A mostly helical surface that mixes hydrocarbon with charged and polar groups poses a double problem: a binder must cover the nonpolar parts without stranding the polar ones away from water. Such a site lies on an SCP domain-containing protein from a Candidatus Woesearchaeota archaeon, and a 64-residue minibinder meets it with a four-stranded sheet.

Target sequence: MAFYDSDKHLIPIMMQLIAENVGEKTYDFELARECSRHAVRMSHIGECFSSDAFSFIGVPENVLSEIIFDGDFVGTAEKIVERLLSSPKHRNKIEQYPIIGIGTSVGYGLCGETRLYVVQRFRC

Starting binder sequence: MSFKELLKKRYPDAEVIEIESPRATSYIIYHKEQILVASVYKDGKVKFFGSEEVKEIYEEYKNQ

Predicted structure:
């Protein structure tokens, strides 16, 4: 795992899974860049937290992380989407907005486990 | 001609990323401002995201 571009490899799979469950979203690359920056922040700290903890962002946001077992990045990304869709708070945002950006980062959690960190942001 | 080769032919300026997972092989194309996906499942199902054009290319592949 000398190099893994989690955004490039995992975002399309997450978009496909979202589309299967709630309909196709338009992907916004500008929102996605901001999502990636925040995912990196969370992965460096080893915890999930709202962007509003650092500054007002002005857009709806979902954040979540999940343990990566046996290097299964794809399965971990799918589990994150399933967890977000199973949570009414998170699912409502995914359903409500036509435009989404997604960012990811692979890092360590507080116990040293490898985790995938995911940020979604939305707009009209 | 393989499906990946047909995708490269149709989108010559785009990278075609192939990702294998336990359930499917997914083909990803970043083209202009779009993300396009075709996932070919081991159970025979095929799913698409982002464009009908990718589905049409898959049908060409199956009919050659």
């Amino acid at each position: 795992m000398a190099f893994y571009d989690s955004d490039k490899h995992l975002i399309p799979i997450m978009m496909q899974l979202i589309a299967e469950n709630v309909g196709e979203k338009t992907y916004d690359f500008e929102l996605a860049r901001e999502c990636s920056r925040h995912a990196v922040r969370m992965s460096h700290i080893g915890e999930c937290f709202s962007s509003d903890a650092f500054s007002f962002i002005g857009v709806p946001e979902n954040v979540l992380s999940e343990i990566i077992f046996d290097g299964d990045f794809v399965g971990t990304a799918e589990k994150i989407v399933e967890r977000l869709l199973s949570s009414p708070k998170h699912r409502n945002k995914i359903e409500q907005y036509p435009i989404i950006g997604i960012g990811t980062s692979v890092g360590y959690g507080l116990c040293g486990e490898t985790r995938l960190y995911v940020v979604q942001r939305f707009r009209c | 001609m393989s499906f990946k080769e047909l995708l490269k032919k149709r989108y010559p300026d785009a990278e075609v990323i192939e990702i294998e997972s336990p359930r499917a092989t997914s083909y990803i194309i970043y083209h202009k401002e779009q993300i396009l996906v075709a996932s070919v499942y081991k159970d025979g199902k095929v799913k698409f995201f982002g464009s009908e054009e990718v589905k049409e290319i898959y049908e060409e592949y199956k009919n050659q």

One target helix presents K8, H9, P12, I13, Q16 and E20, with Y27 and F29 on one flank and D72, V74 and E78 on the other. Each variant carries one binder edit and is compared with the parent, the best design so far. However plausible, all structures and binding effects here are computed predictions, not measurements.

## Position 34

Q to Y at position 34 makes predicted binding weaker. The parent's Q34, on the third strand, only grazes target F29, and the variant cannot be placed confidently. So marginal a contact does not explain the loss.

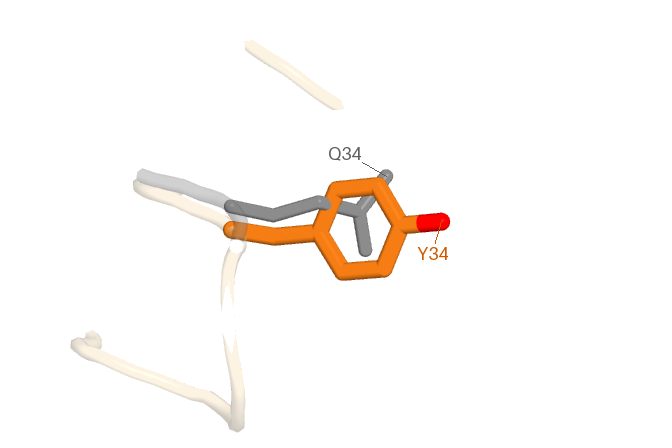
Q to Y at position 34, with the old side chain gray, the new one orange, and no target residue (blue in the close-ups) near enough to draw. Here and below, any dashes link polar atoms that lie close in one sampled model; the text goes by what most predictions agree on, which may be fewer bonds.

## Position 47

Predicted affinity for the variant with K to E at position 47 goes down sharply. On the fourth strand, binder K47 lies against target E20 and forms a salt bridge with it, while its backbone hydrogen-bonds to target Q16. The variant's pose is uncertain, but a carboxylate beside E20 would probably be repelled.

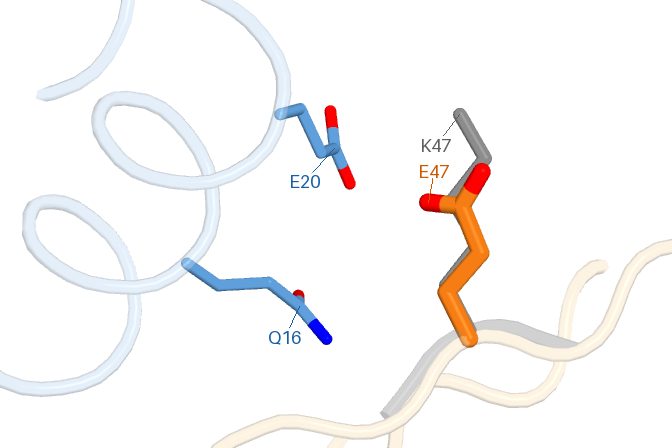
K to E at position 47, overlaid on the parent's pose beside target Q16 and E20.

## Position 37

With V to A at position 37, the modelled interaction with the target is greatly weakened. Binder V37, on the third strand, rests on target P12 and Q16. No reliable pose emerges for the variant; removing two methyl groups plausibly leaves a gap in a close fit.

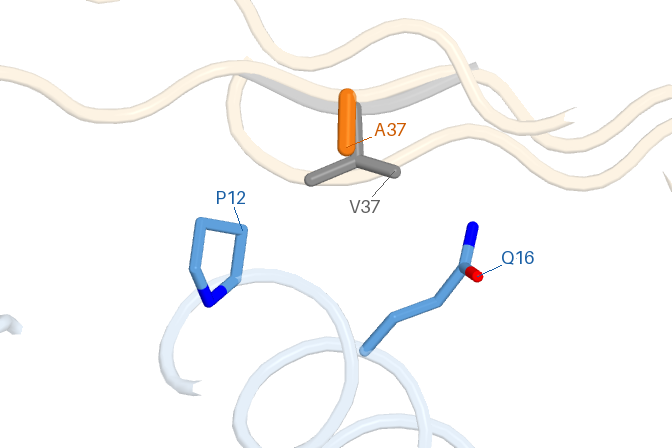
V to A at position 37, overlaid on the parent's pose with target P12 and Q16.

## Position 39

The expected effect of S to A at position 39 on affinity is strongly detrimental. Binder S39, also on the third strand, hydrogen-bonds to target Q16. Alanine lacks the hydroxyl, and the variant finds no dependable pose, suggesting that the glutamine needs this polar partner.

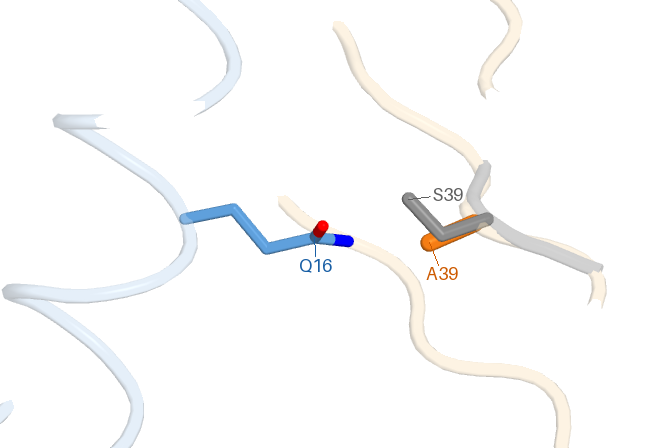
S to A at position 39, overlaid on the parent's pose near target Q16.

## Position 49

F to T at position 49 makes computed binding weaker. From the fourth strand, the binder's F49 ring covers target M15, Q16, A19 and E24. The variant's placement is doubtful, and threonine is probably too short and polar to span that patch.

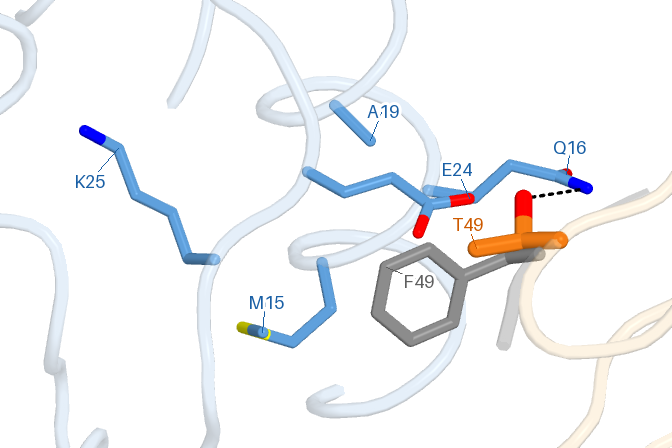
F to T at position 49, with target M15, Q16, A19, E24 and K25.

## Position 37 again

Predicted affinity for the variant with V to Y at position 37 falls steeply. Where valine fits against target P12 and Q16, tyrosine yields no trustworthy pose. Since alanine also fares badly, the space seems sized for valine, with a ring likely to push the sheet off the helix.

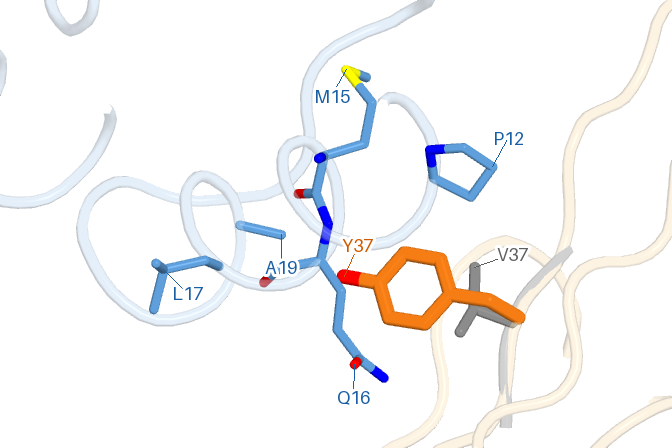
V to Y at position 37, overlaid on the parent's pose among target P12, M15, Q16, L17 and A19.

## Position 19

In the variant with I to S at position 19, the modelled interaction is strengthened. Isoleucine on the first strand lies against target H9 and I13; serine gives up I13 but still touches H9 and adds a hydrogen bond to it.

Nearby, binder S21 gains contact with target D72 and hydrogen bonds to the backbone of target F73 and V74, although binder K47 loses its backbone bond to Q16. A small hydroxyl group may both suit the histidine and let the strand settle closer. This variant becomes the parent.

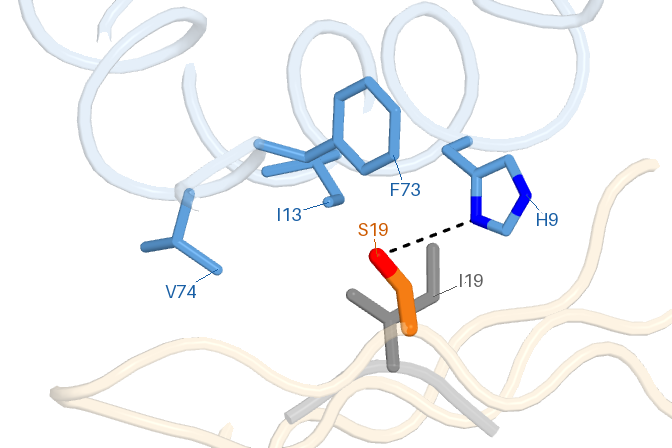
I to S at position 19, with target H9, I13, F73 and V74.

## Position 33

No effect on affinity is expected from E to A at position 33. Binder E33, in a loop, leans on target F29. Alanine scarcely reaches that ring, but binder I35 now contacts it, perhaps compensating. The parent is kept.

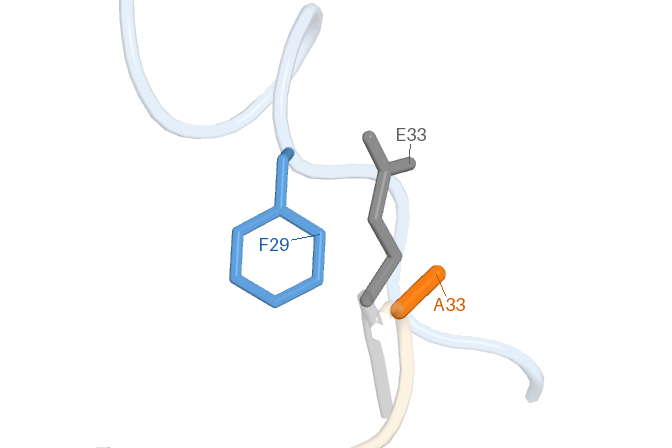
E to A at position 33, beside target F29.

## Position 19 again

S to P at position 19 makes predicted binding much weaker, and the pose becomes uncertain. Proline cannot supply serine's hydrogen bond to target H9. Isoleucine manages without it too, so the size of the loss may reflect proline's rigid ring and missing backbone NH distorting the strand.

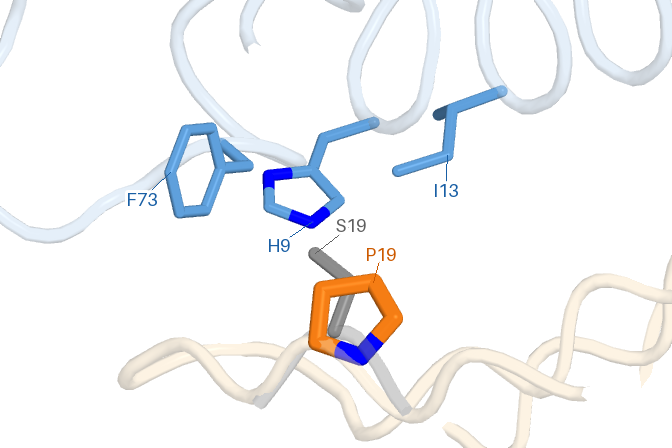
S to P at position 19, with target H9, I13 and F73.

## Position 21

Computed affinity for the variant with S to M at position 21 drops markedly. Binder S21, on the first strand, nestles against target D72 and V74 and hydrogen-bonds to the backbone of F73 and V74. Methionine gives no convincing pose, probably being too long for such close quarters.

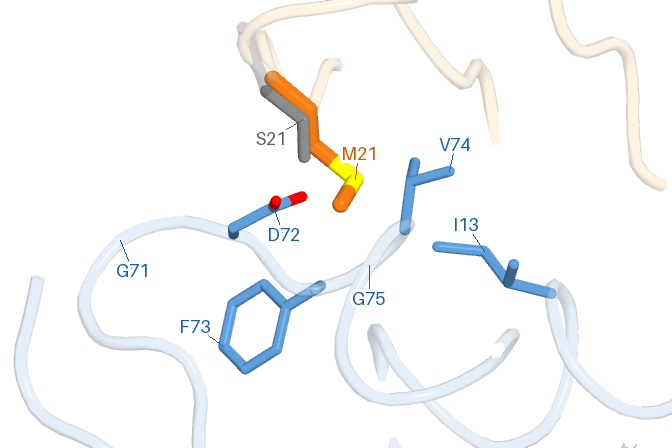
S to M at position 21, overlaid on the parent's pose near target I13 and G71 through G75.

## Position 48

With F to Y at position 48, the predicted interaction is preserved. Either ring, on the fourth strand, merely brushes target Q16, so the added hydroxyl apparently has little to offer. Binder I35 picks up a contact with target F29, without evident benefit, and the edit is not kept.

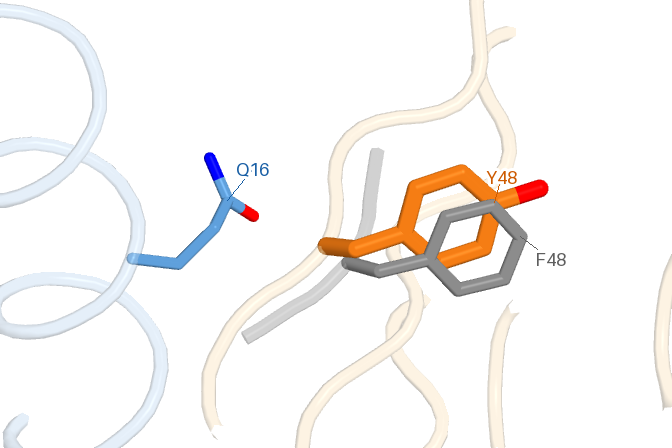
F to Y at position 48, near target Q16.

## Position 15

E to N at position 15 has no appreciable effect on expected affinity. Binder E15, in a loop, forms a salt bridge with target K8, whereas asparagine makes no lasting contact. Water competes well for exposed charges, which may be why the pair counts for little. The parent retains E15.

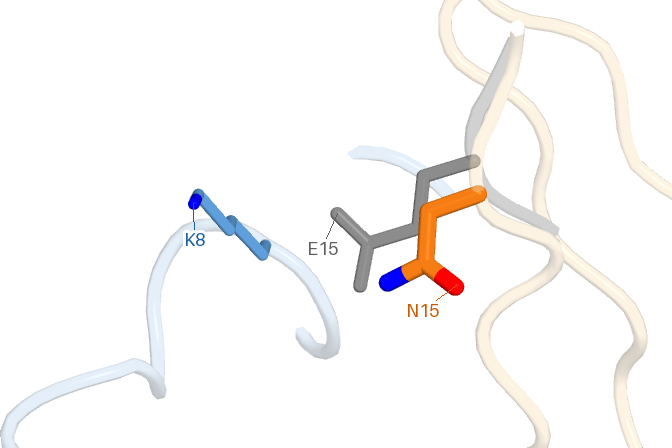
E to N at position 15, with target K8.

## Position 41

Y to F at position 41 makes modelled binding weaker. Binder Y41, on the third strand, lightly touches target Q16, V74 and E78; phenylalanine holds no steady contact. Binder S21 also loses its contact with target D72 and its bonds to the F73 and V74 backbone. The hydroxyl may help seat this side of the sheet.

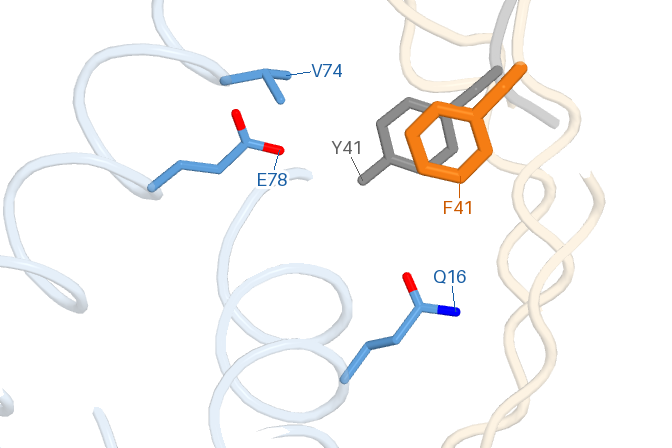
Y to F at position 41, with target Q16, V74 and E78.

## Position 28

Predicted affinity for the variant with I to L at position 28 goes far down. Binder I28, on the second strand, sits on target H9 and P12, and its isomer cannot be positioned with confidence. Shape is the likely cause: leucine branches one carbon farther out and favors strands less.

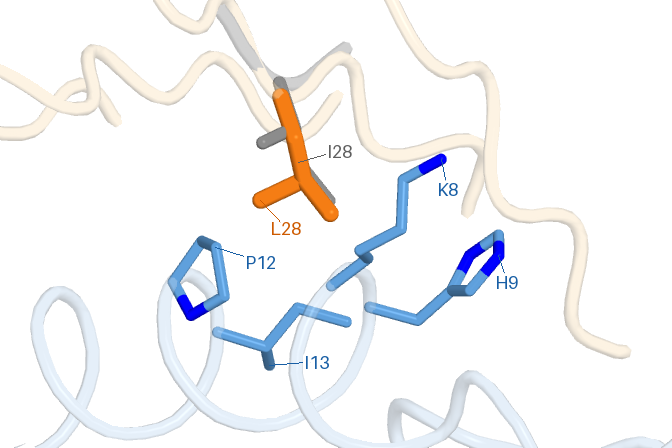
I to L at position 28, overlaid on the parent's pose with target K8, H9, P12 and I13.

## Position 30

In the variant with Y to W at position 30, the computed interaction is strengthened. Tyrosine on the second strand hydrogen-bonds to the backbone of target K8 and lies against K8, P12 and F29. Tryptophan keeps all of this and also reaches target I11 and Y27, so the indole appears to fill more of a nonpolar hollow while still offering a donor.

Binder I28 gains contact with target I13, and binder K47 recovers its backbone bond to Q16. Binder S21 loses its D72 contact and its bonds to the F73 and V74 backbone, which are evidently dispensable here. This variant is the new parent.

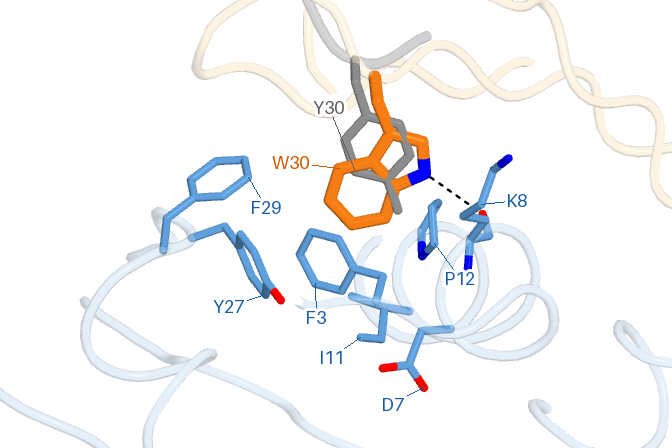
Y to W at position 30, among target K8, I11, P12, Y27 and F29.

## Another edit at position 37

The expected effect of V to F at position 37 is strongly detrimental to affinity. Valine's seat on target P12 and Q16 gives way to an unresolved pose. Phenylalanine fares like tyrosine without having its hydroxyl, which points to bulk as the difficulty.

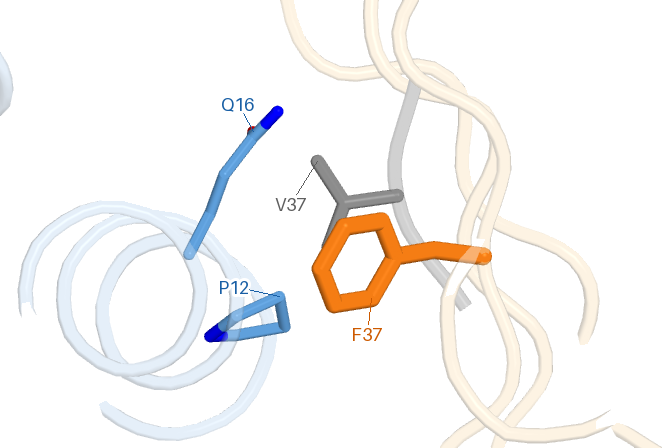
V to F at position 37, with target P12 and Q16.

## Position 47 again

K to L at position 47 makes predicted binding stronger. Leucine forfeits lysine's salt bridge with target E20, but still lies against that residue, keeps the backbone bond to target Q16 and now packs against Q16 too. Elsewhere, binder S21 regains target D72, and binder Y41 hydrogen-bonds to target E78.

Covering the hydrocarbon stems of Q16 and E20 seems worth more than pairing charges. The earlier loss with glutamate is therefore better attributed to repulsion than to the missing bridge. The edit is kept.

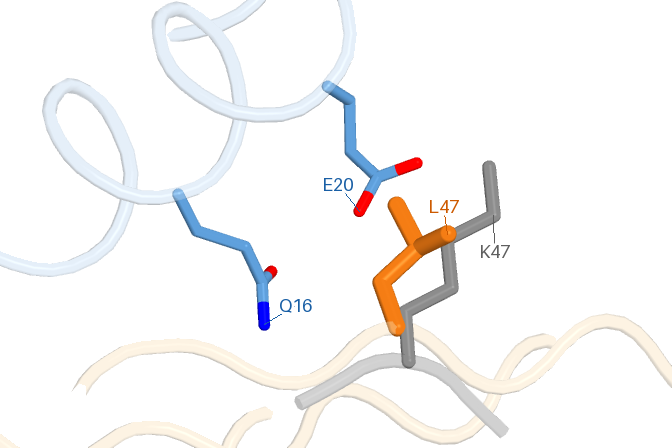
K to L at position 47, beside target Q16 and E20.

## What the predictions favor

The best design combines I to S at position 19, Y to W at position 30 and K to L at position 47. It is predicted to bind far better than the starting design, with a confidently modelled interface.

Final binder sequence: MSFKELLKKRYPDAEVIESESPRATSYIIWHKEQILVASVYKDGKVLFFGSEEVKEIYEEYKNQ

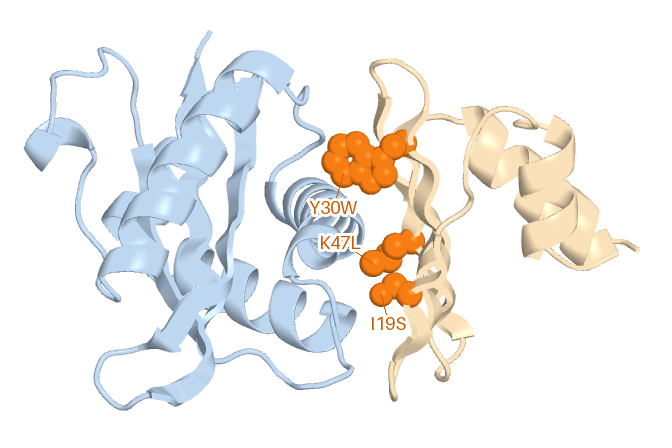
The final complex, with the target pale blue, the binder pale orange and side chains that differ from the start as orange spheres.

The predictions favor a close nonpolar fit around target P12, supplied by the binder's branched I28 and V37. Large aromatics belong on either side: binder W30 against target I11, Y27 and F29, and binder F49 over target M15 and A19. Binder L47 suits the stems of target Q16 and E20.

Polar groups are favored at particular places: binder S19 facing target H9, S39 facing target Q16, Y41 facing target E78, and a small S21 beside target V74. The tested edits at binder positions 15, 33 and 48 matter little.

In the binder, the predictions argue against shrinking or enlarging V37, swapping I28 for leucine, trimming F49, and removing the hydroxyl at 39 or 41. They also disfavor proline at 19, a long side chain at 21, tyrosine at 34, and a negative charge at 47, opposite target E20.